Mutating a minibinder against a Burkholderiales response regulator

The surface this binder covers is the exposed edge of a β-strand, the loop leading into it and the helices on either side. It belongs to a two-component response regulator from Burkholderiales. The binder, 65 residues long, lays one of its own strands along that edge and rests a helix alongside.

Target sequence: MSALPVIAIVDDDASVRTAVGRLLRSIDLEVRLYDCGQALLDDIGTAEPDCVVTDIRMPGLSGFELCAALRRRGMDVPVIVMTAYVQEGFAQRASEAQATCFIQKPFADTQLIACIEHALGDGAARR

Starting binder: NPPGFSDSFEINIFRKLLKTPRAIRRQARRLERFARRVYGLDPDDPVEVEVEVGEHFITFTVYVN

Modelled complex:
Amino acid sequence: MSALPVIAIVDDDASVRTAVGRLLRSIDLEVRLYDCGQALLDDIGTAEPDCVVTDIRMPGLSGFELCAALRRRGMDVPVIVMTAYVQEGFAQRASEAQATCFIQKPFADTQLIACIEHALGDGAARR
Amino acid sequence: NPPGFSDSFEINIFRKLLKTPRAIRRQARRLERFARRVYGLDPDDPVEVEVEVGEHFITFTVYVN
């Protein structure tokens, strides 16, 4: 049995971090929680996650800025963005930042899991 | 929801990750298999995947019974 995929969750809302973390652990994913984008960037040199799930609007680095920072470091790790509101220009900004997938809050558990399975490839979330 | 479907979800995938019609069809089939697994559907239960190709993202809408 291979090691569990590691999902980094970045959101300044502790309720969201806890709920998403619990959901993903329940489907056999390893989770690392971060309360801001810089915390992820400070930690990422130790071990790169298999996927990043980030909110867009956060103090400090936005989710777009976090994604761009990862790409500037030469990392191609998939990034799923969560947003409460899709504003004009959002899709272009997400595309320019090279986000992988986005979902709008409030979202069904199935939307997030589907995005993660796309990001990780076909067998990653089996059981 | 179209007639015969009681639930749906959508995902939005960066257009550059699905560069060909074949890749888009493959992703749609993956979503159908995912939906059948998560919703516990029988092989004969209908699943429909609707694809909309946008300027920046491809939107997949999965309909289930």

Every structure here is predicted, and every binding outcome is inferred from those predictions, not measured. Each mutant is compared with the parent, the best design so far, and its mutations carry forward only if it does better.

What does Val38→Tyr do in the binder's helix? Result: predicted binding improves, and this mutant becomes the parent. Valine only grazes the target's Thr110, whereas tyrosine lies against it. The longer side chain probably spans a gap that valine leaves open.

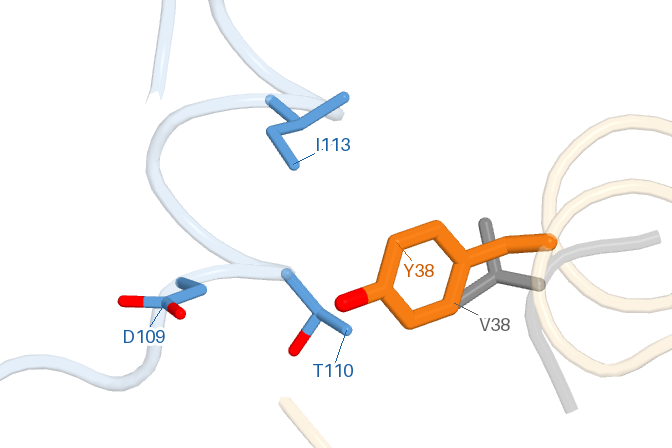
Val38→Tyr near the target's Asp109, Thr110 and Ile113, with the old side chain gray, the new one orange and target residues blue. In every panel, a dashed line is a polar contact in that particular model; the text follows the consensus of the predictions, so the two can differ.

What about Arg37→Met, one position earlier? Result: the mutation is predicted to impair binding. Arginine forms a salt bridge with the target's Glu117. Methionine, also long but uncharged, cannot make that pairing and finds no lasting contact of its own.

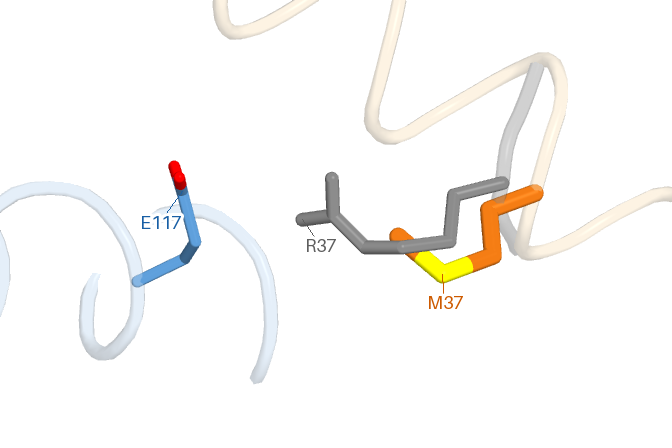
Arg37→Met beside the target's Glu117.

How does Glu10→Ser fare in the binder's first strand? Result: predicted binding is about the same, so Glu10 stays. Either residue hydrogen-bonds to the target's Gln111 through its backbone, which may be why the side chain matters little. The binder's Asn12 also gains a hydrogen bond to the backbone of the target's Phe102, without evident benefit.

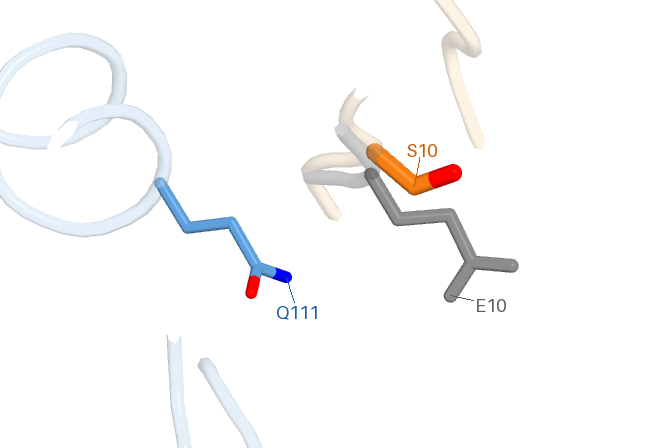
Glu10→Ser beside the target's Gln111.

What happens when Gln27→Glu in the helix is combined with His56→Phe in a loop? Result: the pair is predicted to improve binding, and both are kept. Glu27, like glutamine, touches and hydrogen-bonds to the target's His118, while Phe56 takes over histidine's contacts with the target's Ala91 and Gln92. The binder's Lys16 gains a hydrogen bond to the target's backbone at Ser95. A carboxylate may suit His118, or a greasier ring may suit Ala91, but neither mutation is tested alone.

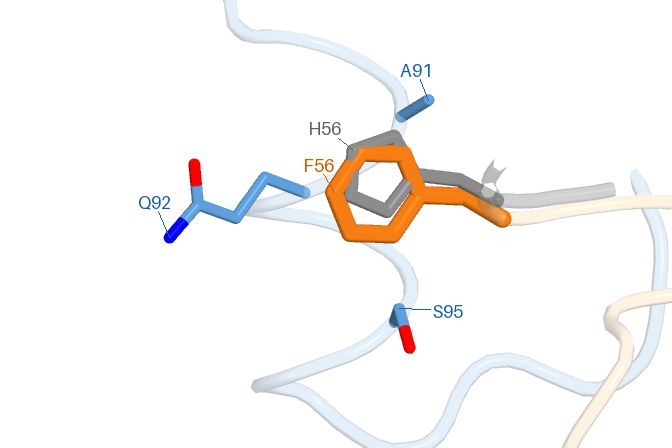
His56→Phe with the target's Ala91, Gln92 and Ser95.

What does Phe14→Asn do in the first strand? Result: binding is predicted to improve, making this the new parent. Phenylalanine spreads over the target's Ala91, Ala94, Ser95 and Ala99 through Phe102. Asparagine rests only on Thr100, keeps the backbone pairing with it, and adds a hydrogen bond to the backbone of Ala99.

Elsewhere on the binder, Phe57 now reaches the target's Ala94 and Ser95, the Asn12 side chain bonds to the backbone of the target's Phe102, and Lys16 loses its bond. The smaller residue plausibly satisfies exposed backbone while making room for Phe57.

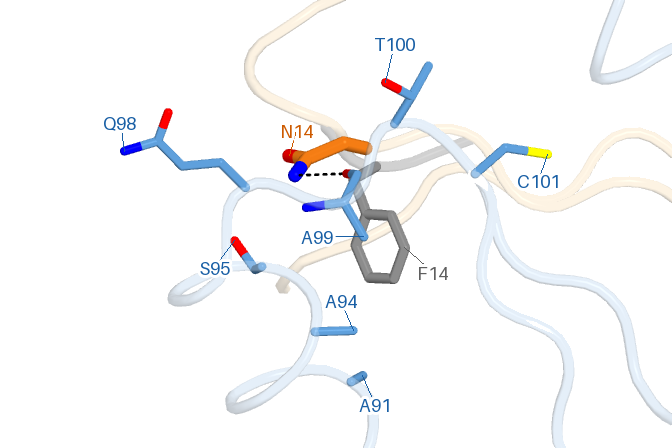
Phe14→Asn among target residues including Ser95, Ala99 and Thr100.

How does Phe34→Val fare in the helix? Result: it impairs predicted binding. Phenylalanine lies across the target's Thr110, Ile113, Ala114 and Glu117, and valine reaches only Ala114. The binder's Tyr38 also leaves Thr110 and hydrogen-bonds to Glu117, which apparently does not make up for the lost packing.

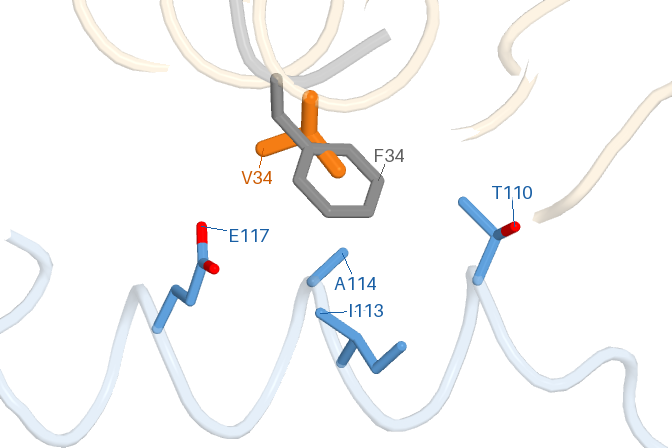
Phe34→Val against the target's Thr110, Ile113, Ala114 and Glu117.

What follows from Asn12→Val in the first strand? Result: predicted binding is greatly impaired. Backbone pairing and packing with the target's Phe102 survive, but valine cannot make asparagine's side-chain hydrogen bond. The binder's Phe34 also loses touch with the target's Thr110. These losses may contribute, though they hardly explain so large a drop.

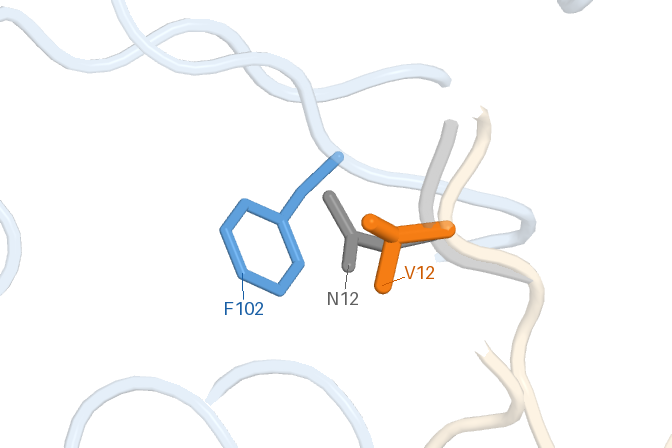
Asn12→Val beside the target's Phe102.

What is the effect of Tyr39→Phe in the helix? Result: predicted binding is essentially unchanged, and tyrosine stays. Both rings sit against the target's Thr110, suggesting that the hydroxyl adds little.

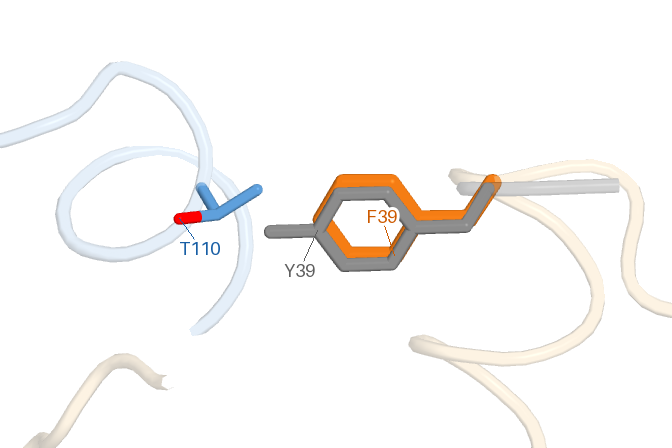
Tyr39→Phe beside the target's Thr110.

And Leu18→Phe, in the loop after the first strand? Result: the mutation is neutral for predicted binding and is not kept. Either side chain merely brushes the target's His118, so the extra bulk brings no real contact.

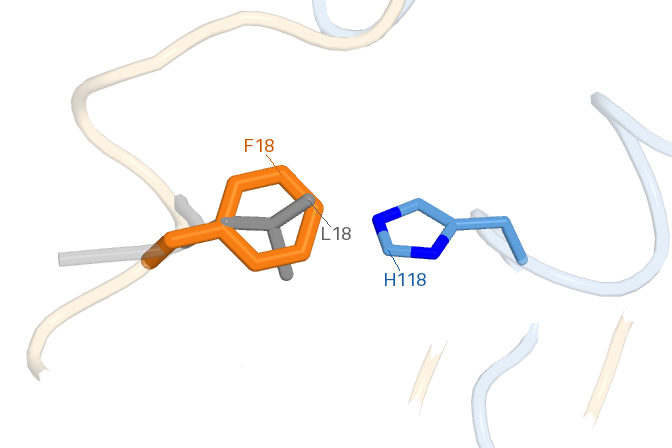
Leu18→Phe near the target's His118.

What does Arg37→Tyr do in the helix? Result: it is expected to impair binding. Like methionine, tyrosine gives up the salt bridge to the target's Glu117 and settles on nothing else. Two quite different neutral residues falling short points to the charge as the useful feature.

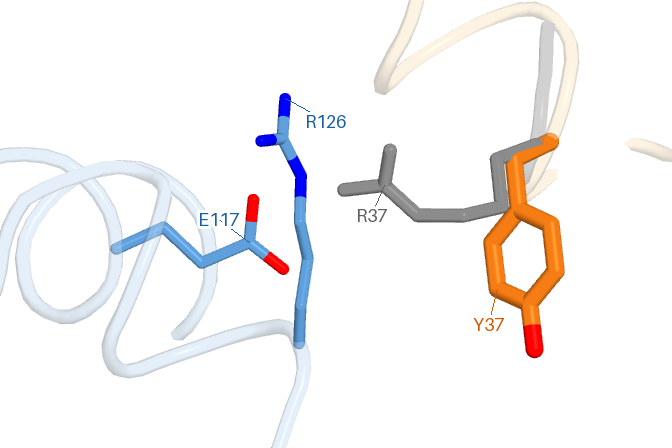
Arg37→Tyr with the target's Glu117 and Arg126.

What about Phe34→Ile together with Phe57→Leu, in the helix and third strand respectively? Result: the pair is predicted to impair binding severely. Ile34 holds on to the target's Ala114 and Glu117 but loses Thr110 and Ile113. Leu57 keeps the target's Ala91 and Phe102 but loses Ala94, Ser95 and Cys101, although the binder's Asn14 now touches Ser95. Both replacements cover less than the rings did, and the cost cannot be assigned to either alone.

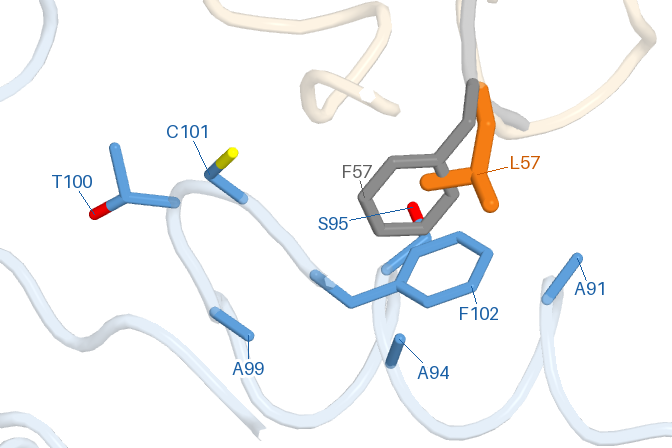
Phe57→Leu among target residues including Ala91, Ala94, Ser95 and Phe102.

How does Phe57→Trp fare? Result: predicted binding holds about level, and the parent keeps phenylalanine. Tryptophan retains the old contacts, extends to the target's Ala99 and Thr100, and hydrogen-bonds to the backbone of its Ala91. The larger ring evidently fits, but the contacts do not explain why it brings no gain.

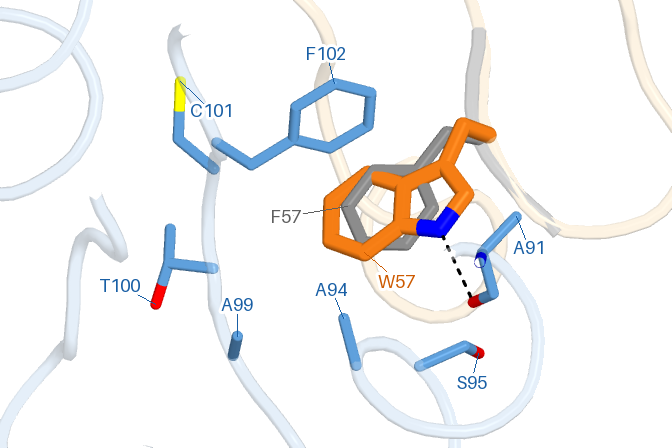
Phe57→Trp among target residues including Ala91, Ala99, Thr100 and Phe102.

What does Asp7→Glu do early in the first strand? Result: there is no appreciable change in predicted binding, so Asp7 stays. The charge is conserved, and neither residue engages the target consistently.

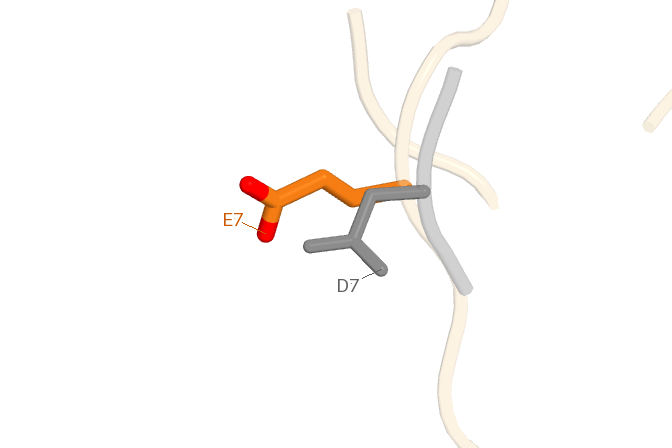
Asp7→Glu, with no target residue close enough to draw.

And Leu17→Ile, in the loop after that strand? Result: predicted binding is much as before, and leucine remains. Both isomers lean on the target's Thr100, a contact that seems indifferent to where the side chain branches.

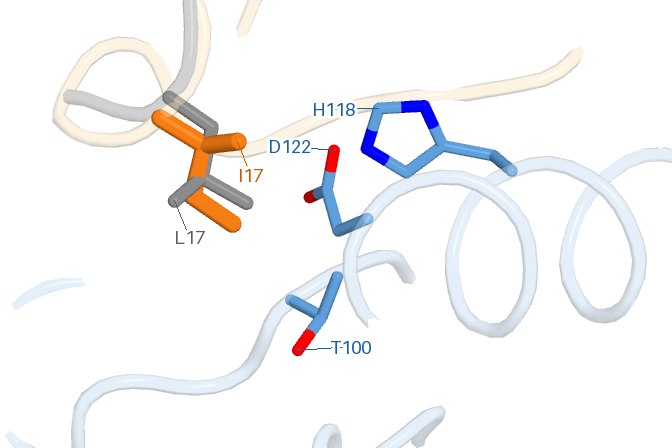
Leu17→Ile with the target's Thr100, His118 and Asp122.

What comes of Asn12→Trp? Result: this mutation is predicted to impair binding. Tryptophan keeps the backbone pairing and packing with the target's Phe102 but lacks the side-chain hydrogen bond. That loss, shared with valine, is a plausible cause, though it leaves open why valine fares worse.

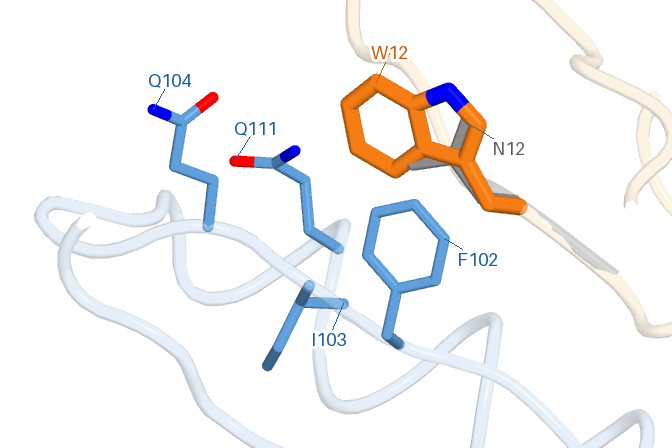
Asn12→Trp with the target's Phe102, Ile103, Gln104 and Gln111.

What if Glu10→His is paired with Phe34→Gln? Result: together they impair predicted binding. His10 preserves the backbone bond to the target's Gln111. Gln34 hydrogen-bonds to the target's backbone at Thr110 but packs only against Ala114, while the binder's Arg30 comes to rest on the target's Glu117. Earlier mutants make the lost ring the likelier cause, but histidine may contribute.

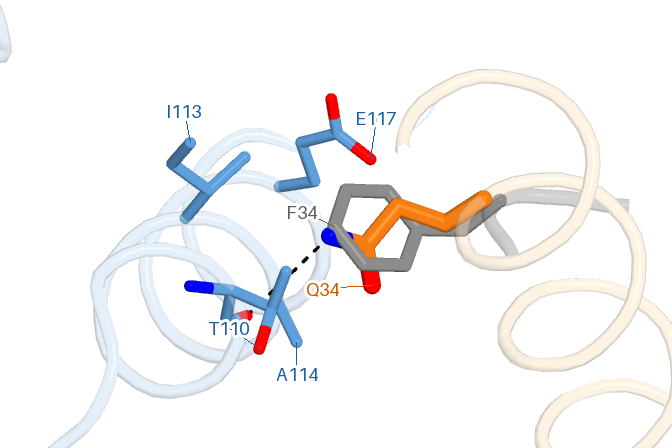
Phe34→Gln against the target's Thr110, Ile113, Ala114 and Glu117.

How does Phe34→Asn fare? Result: it is predicted to impair binding sharply. Asparagine trades all of the ring's packing for a hydrogen bond to the target's Glu117, against which the binder's Arg30 again settles. A small polar group seems a poor substitute for a broad nonpolar face on this helix.

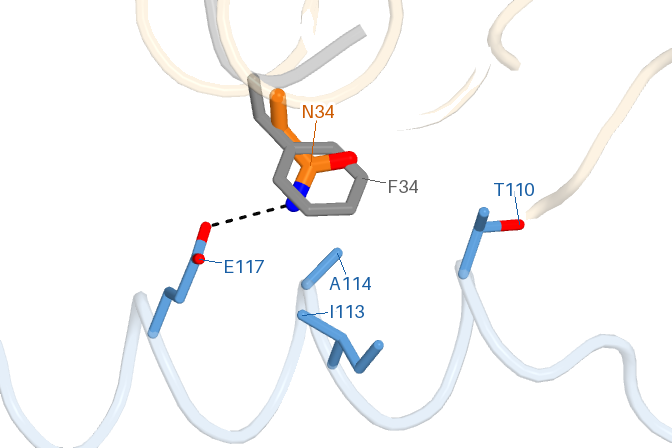
Phe34→Asn against the target's Thr110, Ile113, Ala114 and Glu117.

The best design carries Val38→Tyr, Gln27→Glu, His56→Phe and Phe14→Asn. It is predicted to bind far better than the starting binder, and its interface is modelled with confidence.

Final binder: NPPGFSDSFEININRKLLKTPRAIRREARRLERFARRYYGLDPDDPVEVEVEVGEFFITFTVYVN

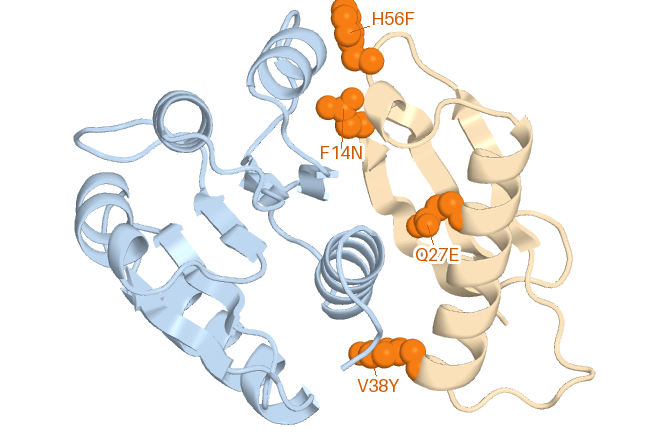
The final complex, with the target pale blue, the binder pale orange and side chains that differ from the start as orange spheres.

Along the target's strand edge, the predictions favor a paired binder strand with asparagines at positions 12 and 14, whose side chains add hydrogen bonds to the target's backbone at Phe102 and Ala99. The hydrophobic residues seen at those positions do worse. The binder's Phe9, Ile11 and Ile13 pack against the neighboring target helix, though they are never varied.

On that helix, the predictions favor the binder's Phe34 across Thr110, Ile113, Ala114 and Glu117, its Tyr38 against Thr110, and its positively charged Arg37 opposite Glu117. Near the target's Ala91, phenylalanine and tryptophan serve about equally at binder position 57, while the binder's Phe56 is supported only jointly with Glu27, which faces the target's His118. The changes to avoid, by these predictions, are shrinking the side chain at binder position 34, removing the charge at 37, and replacing the amide at 12 with a hydrophobic group.